The target was the NADH:ubiquinone oxidoreductase 30kDa subunit domain-containing protein from Desulfovibrionaceae.

Target sequence: MIENQIDVTLESLVGEVSKMKSDGQRMVTFSCTTIGDGQADIIYHFDKNEVLTNLRLTVDMDKPVPSISGVYFAALLIENEIQDQFDIKFDGLVLDFGRKLYLDDEVTIIPMCNNTKAMKPKK

Starting nanobody (VHH), numbered sequentially rather than by an antibody scheme: QLQLVESGGGLVQAGGSLRLSCTASGSVYLMGWFRQGPGKEREFVASILISNGRTYYVDSVKGRFTISRDNAKNTLYLQMNSLKSEDTAVYYCAAIFLSGDRYTDHWGKGTRVTVSS

A model of the two together, with the target as the first chain:
């Protein structure tokens, strides 16, 4: 399995994700890891033909992140999960459940966001 | 397998109505409609959460469009009333599917809606 990583910015994120979609990349998941000083890494994982491509975004946790849910519809589930766990806001999110997605007894969700030992919610 | 089949597009006069349909197979979690107008990016229109039937709409279509689903037929509908020229677009059915233990999104091929004045 070949793995590539590309560093992206808030300004380039949606453009790079759009390139992934046009290239026929499959969105695998994304992860969020706190890295200290109020910052987090959000890593968007894609694959095609056994090649992994990761887009790494380092952000201040108090800055809104552009949503990719308009490009990959299923991303809305993971973005809502990250909002709930880390208080990171996603700008332009096509559906914001406001924490109701995981609290609705009639909804069954398979967790999509990877937890790491550094992913504790901020108090 | 996981397929989305849209129908119901066409030419309609402003103020008219049109109903789009989309048939899906498999374990659908969330279904919705997006549209792409000439020279524009694809934009969200409406969605329905399958488990509880809760609906969501973009502001520009509230009160004019109604999303619904026939569970027996696995068919998603978009009733479009009071159509305007700015509603002219290719309309895409989209769904989030549960495939194994993963959520994936799939898109239909689109159906064209043209609203003439």

All structures and binding effects described here were predicted by computation, and none was measured in the laboratory.

## Mutant 1: A94M/Y103M/D105Y

A94M/Y103M/D105Y was predicted to impair binding relative to the starting nanobody, the initial reference. Binder A94 had rested on target F73, binder Y103 had hydrogen-bonded to the backbone of target T108 and I110, and binder D105 had formed a salt bridge with target K21. The mutant could not be placed reliably, so crowding and the loss of these polar bonds were only possible explanations.

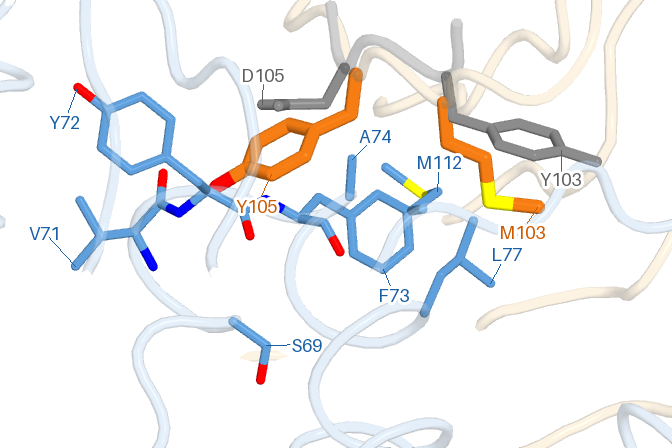
Y103M/D105Y overlaid on the reference pose near target F73, A74 and L77, with old side chains in gray, new ones in orange and target residues in blue. Dashes in these pictures mark polar contacts in a single prediction; only those that persist from model to model count as bonds in the text.

## Mutant 2: D101G/Y103F

D101G/Y103F left predicted binding about the same and was not retained. Binder D101 had only grazed target I110, and glycine made no lasting contact. Binder F103 kept the packing against target L77, I110 and M112 but lost the backbone hydrogen bonds, suggesting that these were dispensable.

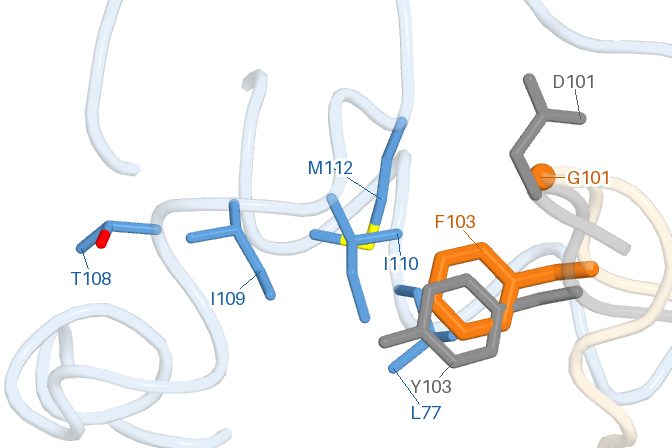
D101G/Y103F with target L77, T108, I110 and M112.

## Mutant 3: S47L/D105L

S47L/D105L underperformed the reference in silico. Binder S47 had scarcely reached target L95, whereas binder D105 had paired with target K21 and lain against Y72, F73 and A74. Leucine cannot form that salt bridge, but with no dependable model of the complex, neither substitution could be singled out.

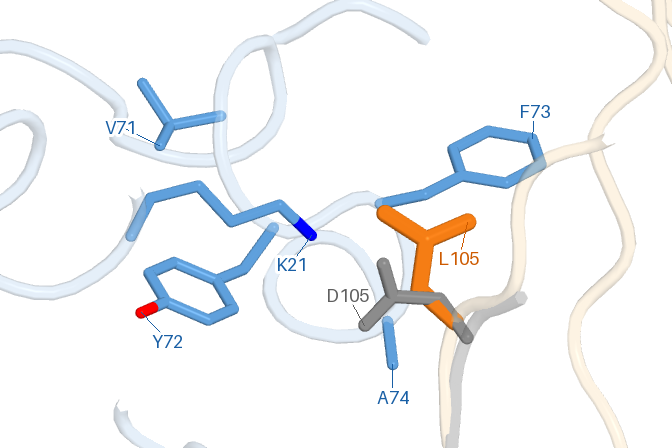
D105L overlaid on the reference pose beside target K21, Y72, F73 and A74.

## Mutant 4: Y29V/R102I

Y29V/R102I matched the reference in silico and was set aside. Binder Y29 had contacted target L77 and V107, while the smaller valine met I109 instead. Isoleucine at binder position 102 removed a positive charge near target R26 but only brushed V28. Binder L30 also lost target L76, so small gains and losses may have cancelled.

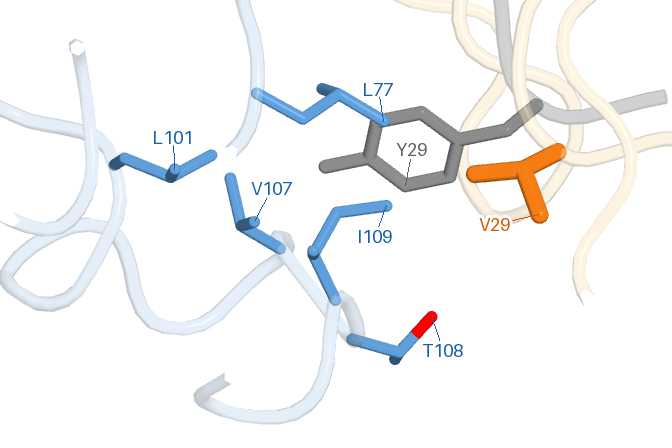
Y29V with target L77, V107 and I109.

## Mutant 5: R102V

R102V alone was predicted to have little effect on binding, and the reference stood. Replacing the binder arginine should have relieved repulsion from target R26, yet no benefit appeared. The mutant's placement was too uncertain for its contacts to explain why.

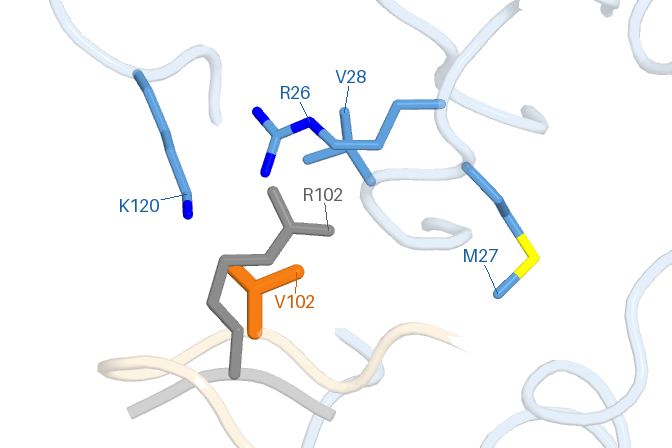
R102V with target R26, M27 and V28.

## Mutant 6: R102D/Y103L/D105F

R102D/Y103L/D105F was predicted to destabilize the complex. Aspartate at binder position 102 could in principle have attracted target R26, but the mutant also gave up the ring lying against target L77, I110 and M112 and the carboxylate paired with target K21. No trustworthy pose emerged to separate these effects.

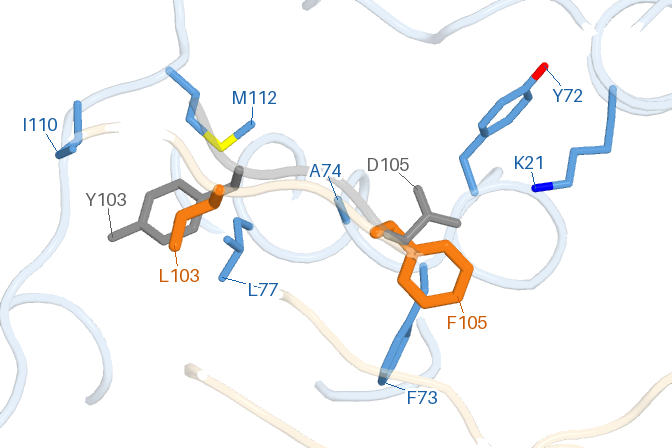
Y103L/D105F overlaid on the reference pose near target K21, F73, L77 and I110.

## Mutant 7: R102A/Y103F/D105G

With R102A/Y103F/D105G, the nanobody underperformed in silico and had no well-defined binding mode. Glycine at binder position 105 removed the side chain that had engaged target K21 and probably loosened the loop. Like mutants 1, 3 and 6, this one lacked D105, which hinted that the aspartate mattered in the starting pose, although it was never changed alone.

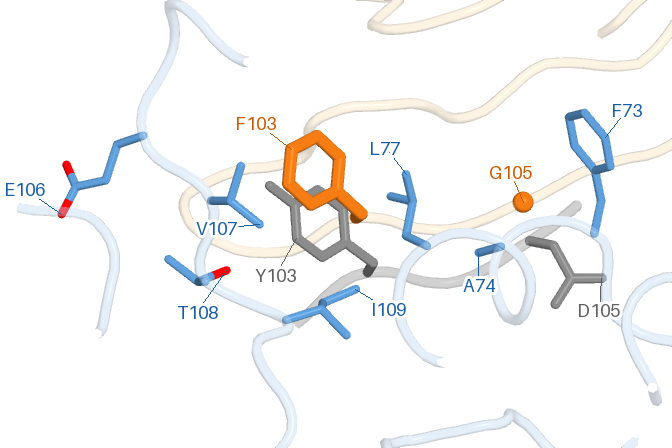
Y103F/D105G with target F73, A74, L77 and T108.

## Mutant 8: Y103F

Y103F by itself was predicted to be neutral and was not adopted. The binder phenylalanine stayed against target L77 and I110 but lost M112 and the backbone hydrogen bonds, and binder I96 lost target L76. As in mutant 2, the tyrosine hydroxyl appeared to add little.

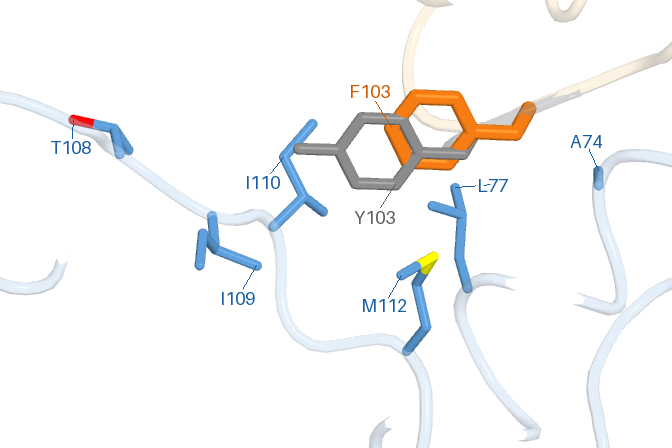
Y103F with target L77, T108, I110 and M112.

## Mutant 9: S47F/A95S/R102L

S47F/A95S/R102L was predicted to impair binding. Binder S47 and A95 had made only marginal contact with target L95 and F73, respectively, and binder R102 had sat near target R26. The new contacts could not be established. A bulky residue at position 47 may have fitted poorly, here and in mutant 3, but both carried other substitutions.

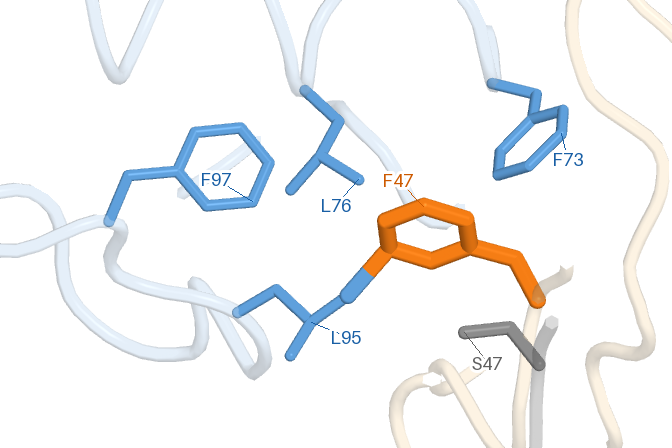
S47F with target F73, L76, L95 and F97.

## Mutant 10: L49I/Y103W/T104L

L49I/Y103W/T104L was predicted to improve binding and became the reference. Binder L49 had only skimmed target V107, whereas isoleucine settled against target F97. Binder W103 kept target L77 but lost the tyrosine's other contacts, and binder L104, like the threonine, hardly touched target A74.

Elsewhere, binder F34 gained target S69 and G70, and binder D105 gained a hydrogen bond to the backbone of target A74, while binder L30 and I96 lost target L76. The new packing may have outweighed the losses, though no single substitution could be credited.

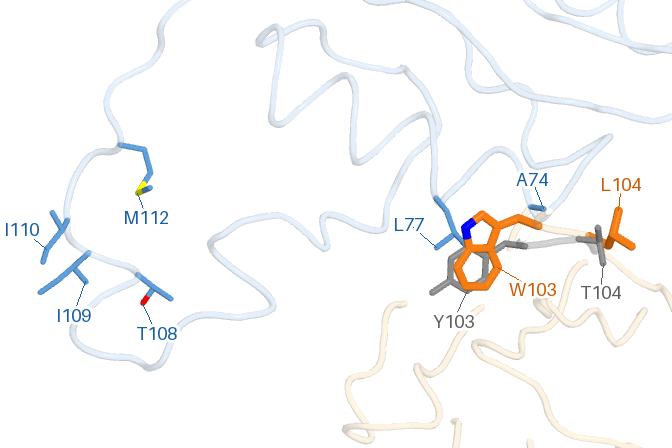
Y103W/T104L with target A74, L77, I110 and M112.

## Mutant 11: I96F

I96F was predicted to destabilize the complex severely. Binder I96 had nestled among target F73, A74 and L77, and no credible pose was found with phenylalanine. Because both residues are hydrophobic, the likely problem was shape, with a rigid ring too large for the space.

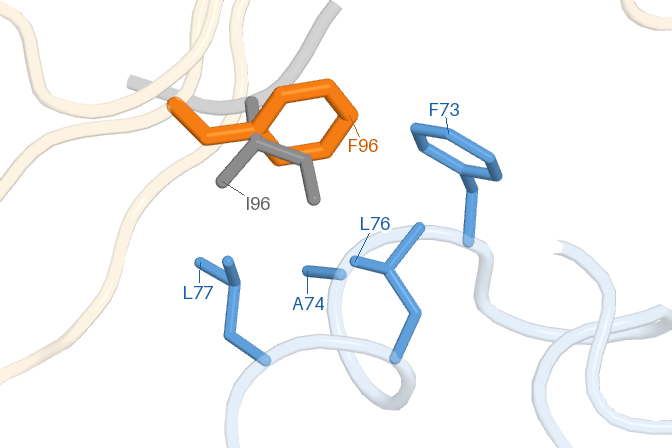
I96F with target F73, A74, L76 and L77.

## Mutant 12: Y29A/L30M/R102I

Y29A/L30M/R102I underperformed by a wide margin in silico. In the reference, binder Y29 barely reached target L77, binder L30 lay against target F73 and F97, and binder R102 touched target V28 and formed a salt bridge with target D47. Flexible methionine may have packed less well, or the salt bridge may have been missed, but the mutant's uncertain placement left the cause open.

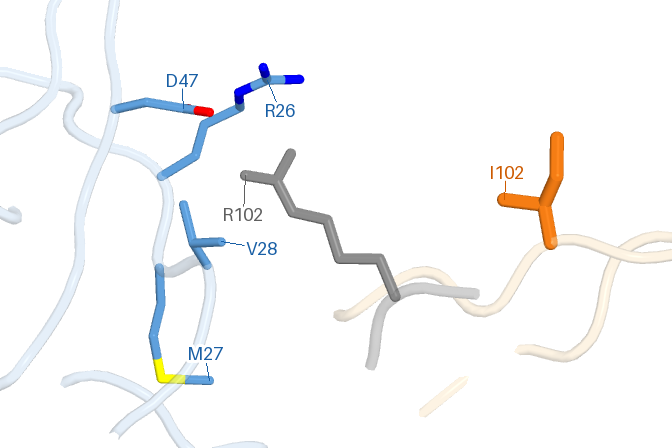
R102I overlaid on the reference pose near target R26, V28 and D47.

## Mutant 13: Y56K

The single substitution Y56K was predicted to impair binding. Binder Y56 had spanned target L95 and F97, whereas lysine reached only L95. New contacts of binder S47 with target L95 and binder I96 with target L76 did not compensate. This nonpolar patch apparently suited an aromatic ring better than a flexible, charged chain.

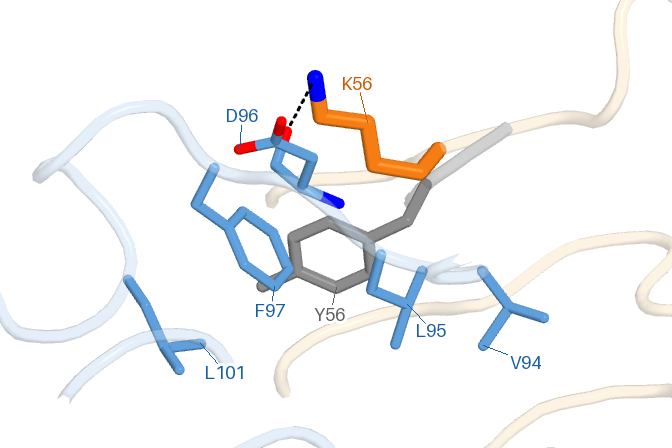
Y56K with target V94, L95, D96 and F97.

## Mutant 14: I49W

I49W performed on a par with the reference in silico, so isoleucine was kept. The binder tryptophan preserved the contact with target F97 and added L101, while binder W107 gained target V71. The position evidently had room for a large ring, but the extra contact brought no predicted benefit.

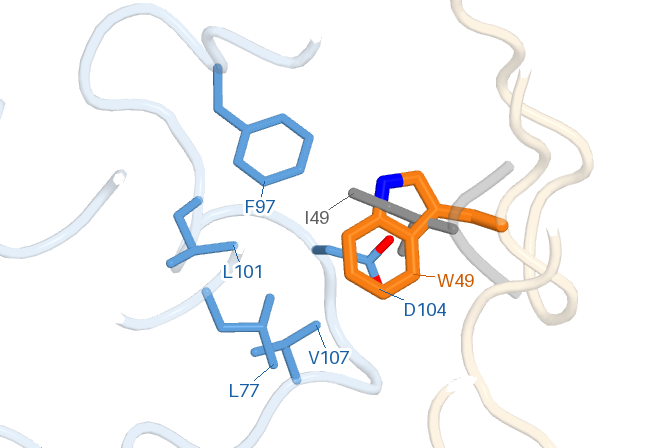
I49W with target L77, F97 and L101.

## Mutant 15: L30F/D101G

L30F/D101G was predicted to stabilize the complex greatly and was carried forward as the reference. Binder L30 had touched target F73 and F97, and phenylalanine also reached L77 and L95, bridging the helix and the neighbouring loop. Binder G101 lightly touched target V28, where aspartate had made no steady contact.

The pose shifted: binder I96 regained target L76, and binder W103 formed a main-chain hydrogen bond with target V28, while binder F34 and F44 lost some contacts. Fuller hydrophobic packing and a more pliable binder loop could both have contributed, as neither substitution was tested alone.

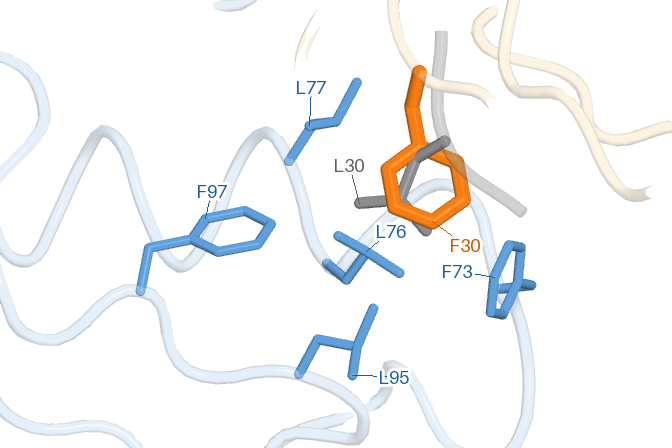
L30F with target F73, L77, L95 and F97.

## Mutant 16: F30T/R102Q

F30T/R102Q was predicted to impair binding sharply. Threonine at binder position 30 kept only target F73, losing L77, L95 and F97. Binder Q102 hydrogen-bonded to target R26 but lacked the salt bridge to D47. The pose moved, and binder R54 and W103 lost hydrogen bonds to the target backbone. An underfilled hydrophobic patch was a plausible cause, though inseparable from the change at position 102.

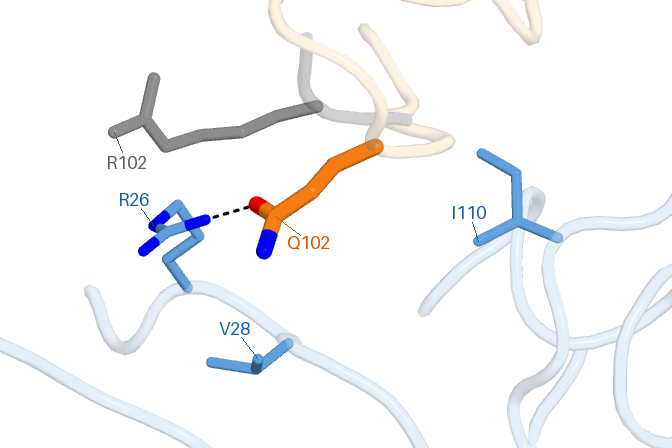
R102Q near target R26, V28 and I110, with the reference binder overlaid on the new pose.

## Mutant 17: R102V

R102V outperformed the reference in silico and replaced it. Binder R102 had paired with target D47 but also pressed against the like-charged R26. Valine gave up the salt bridge and fitted against target R26, M27 and V28. The main-chain hydrogen bond of binder W103 moved from target V28 to M27, and binder Y56 gained one to the backbone of target K100. Since R102V had been neutral in mutant 5, its benefit probably depended on the intervening substitutions and the shifted pose.

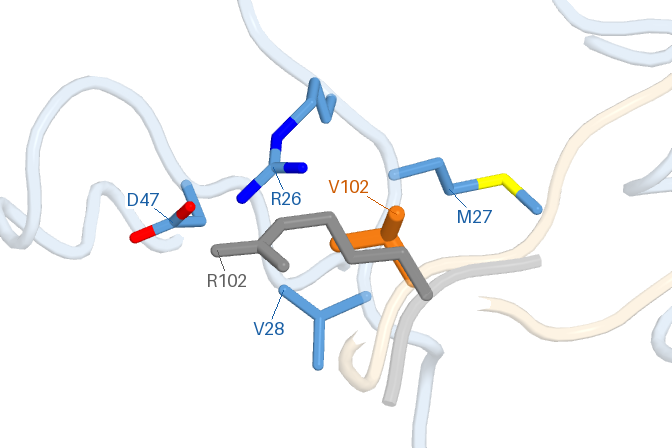
R102V with target R26, M27, V28 and D47.

## Mutant 18: I49W/N52Y/W103K

I49W/N52Y/W103K was predicted to destabilize the complex markedly and yielded no reliable pose. Binder I49 had contacted target F97 and L101, binder N52 had hydrogen-bonded to the backbone of target L101, and binder W103 had rested on target M27 and M112. I49W had been tolerated in an earlier background, so losing the asparagine's bond or the tryptophan's packing seemed likelier causes, though neither was isolated.

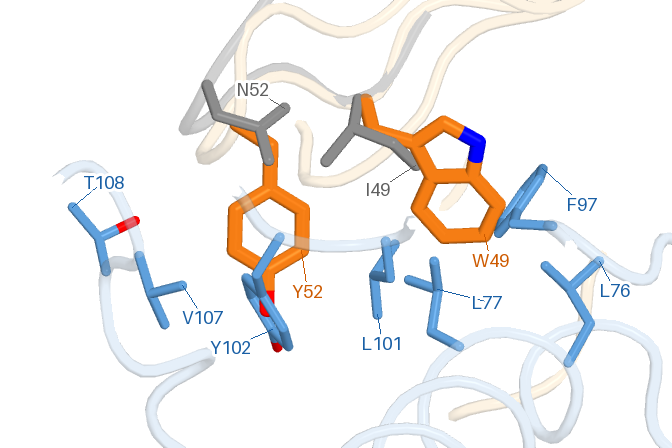
I49W/N52Y overlaid on the reference pose near target F97, L101 and Y102.

## Final design

Mutant 17 was the best design overall. It carried L30F/L49I/D101G/R102V/Y103W/T104L and far outperformed the starting nanobody in silico, with a confidently modelled interface.

Final sequence: QLQLVESGGGLVQAGGSLRLSCTASGSVYFMGWFRQGPGKEREFVASIIISNGRTYYVDSVKGRFTISRDNAKNTLYLQMNSLKSEDTAVYYCAAIFLSGGVWLDHWGKGTRVTVSS

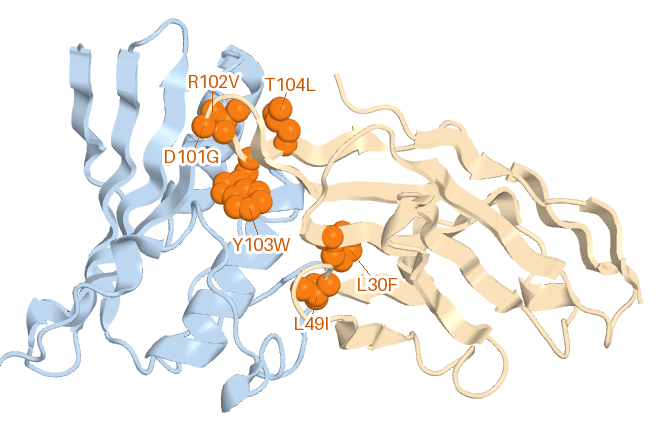
The whole final complex, with the target in pale blue, the binder in pale orange and side chains differing from the start as orange spheres.

## What the predictions favored

The predictions favored close hydrophobic coverage of target F73, A74, L76 and L77 and of the adjoining L95, F97 and L101. On the binder, this meant phenylalanine at position 30, isoleucine at 96, an aromatic ring at 56 and a hydrophobic residue at 49, where isoleucine sufficed. Binder F34, D105 and W107 flanked target F73, and binder F44 met target L95.

Around this core, binder N52, R54 and Y56 hydrogen-bonded to the backbone of target K100 to Y102. In the final pose, the target strand from R26 to V28 favored a compact, uncharged valine at binder position 102, with binder W103 held against target M27.

The clearest things to avoid were a bulky ring at binder position 96 and lysine at 56. Mutants that replaced D105, enlarged S47, put methionine or threonine at 30, or combined N52Y with W103K also underperformed in silico, although those substitutions were only tested alongside others.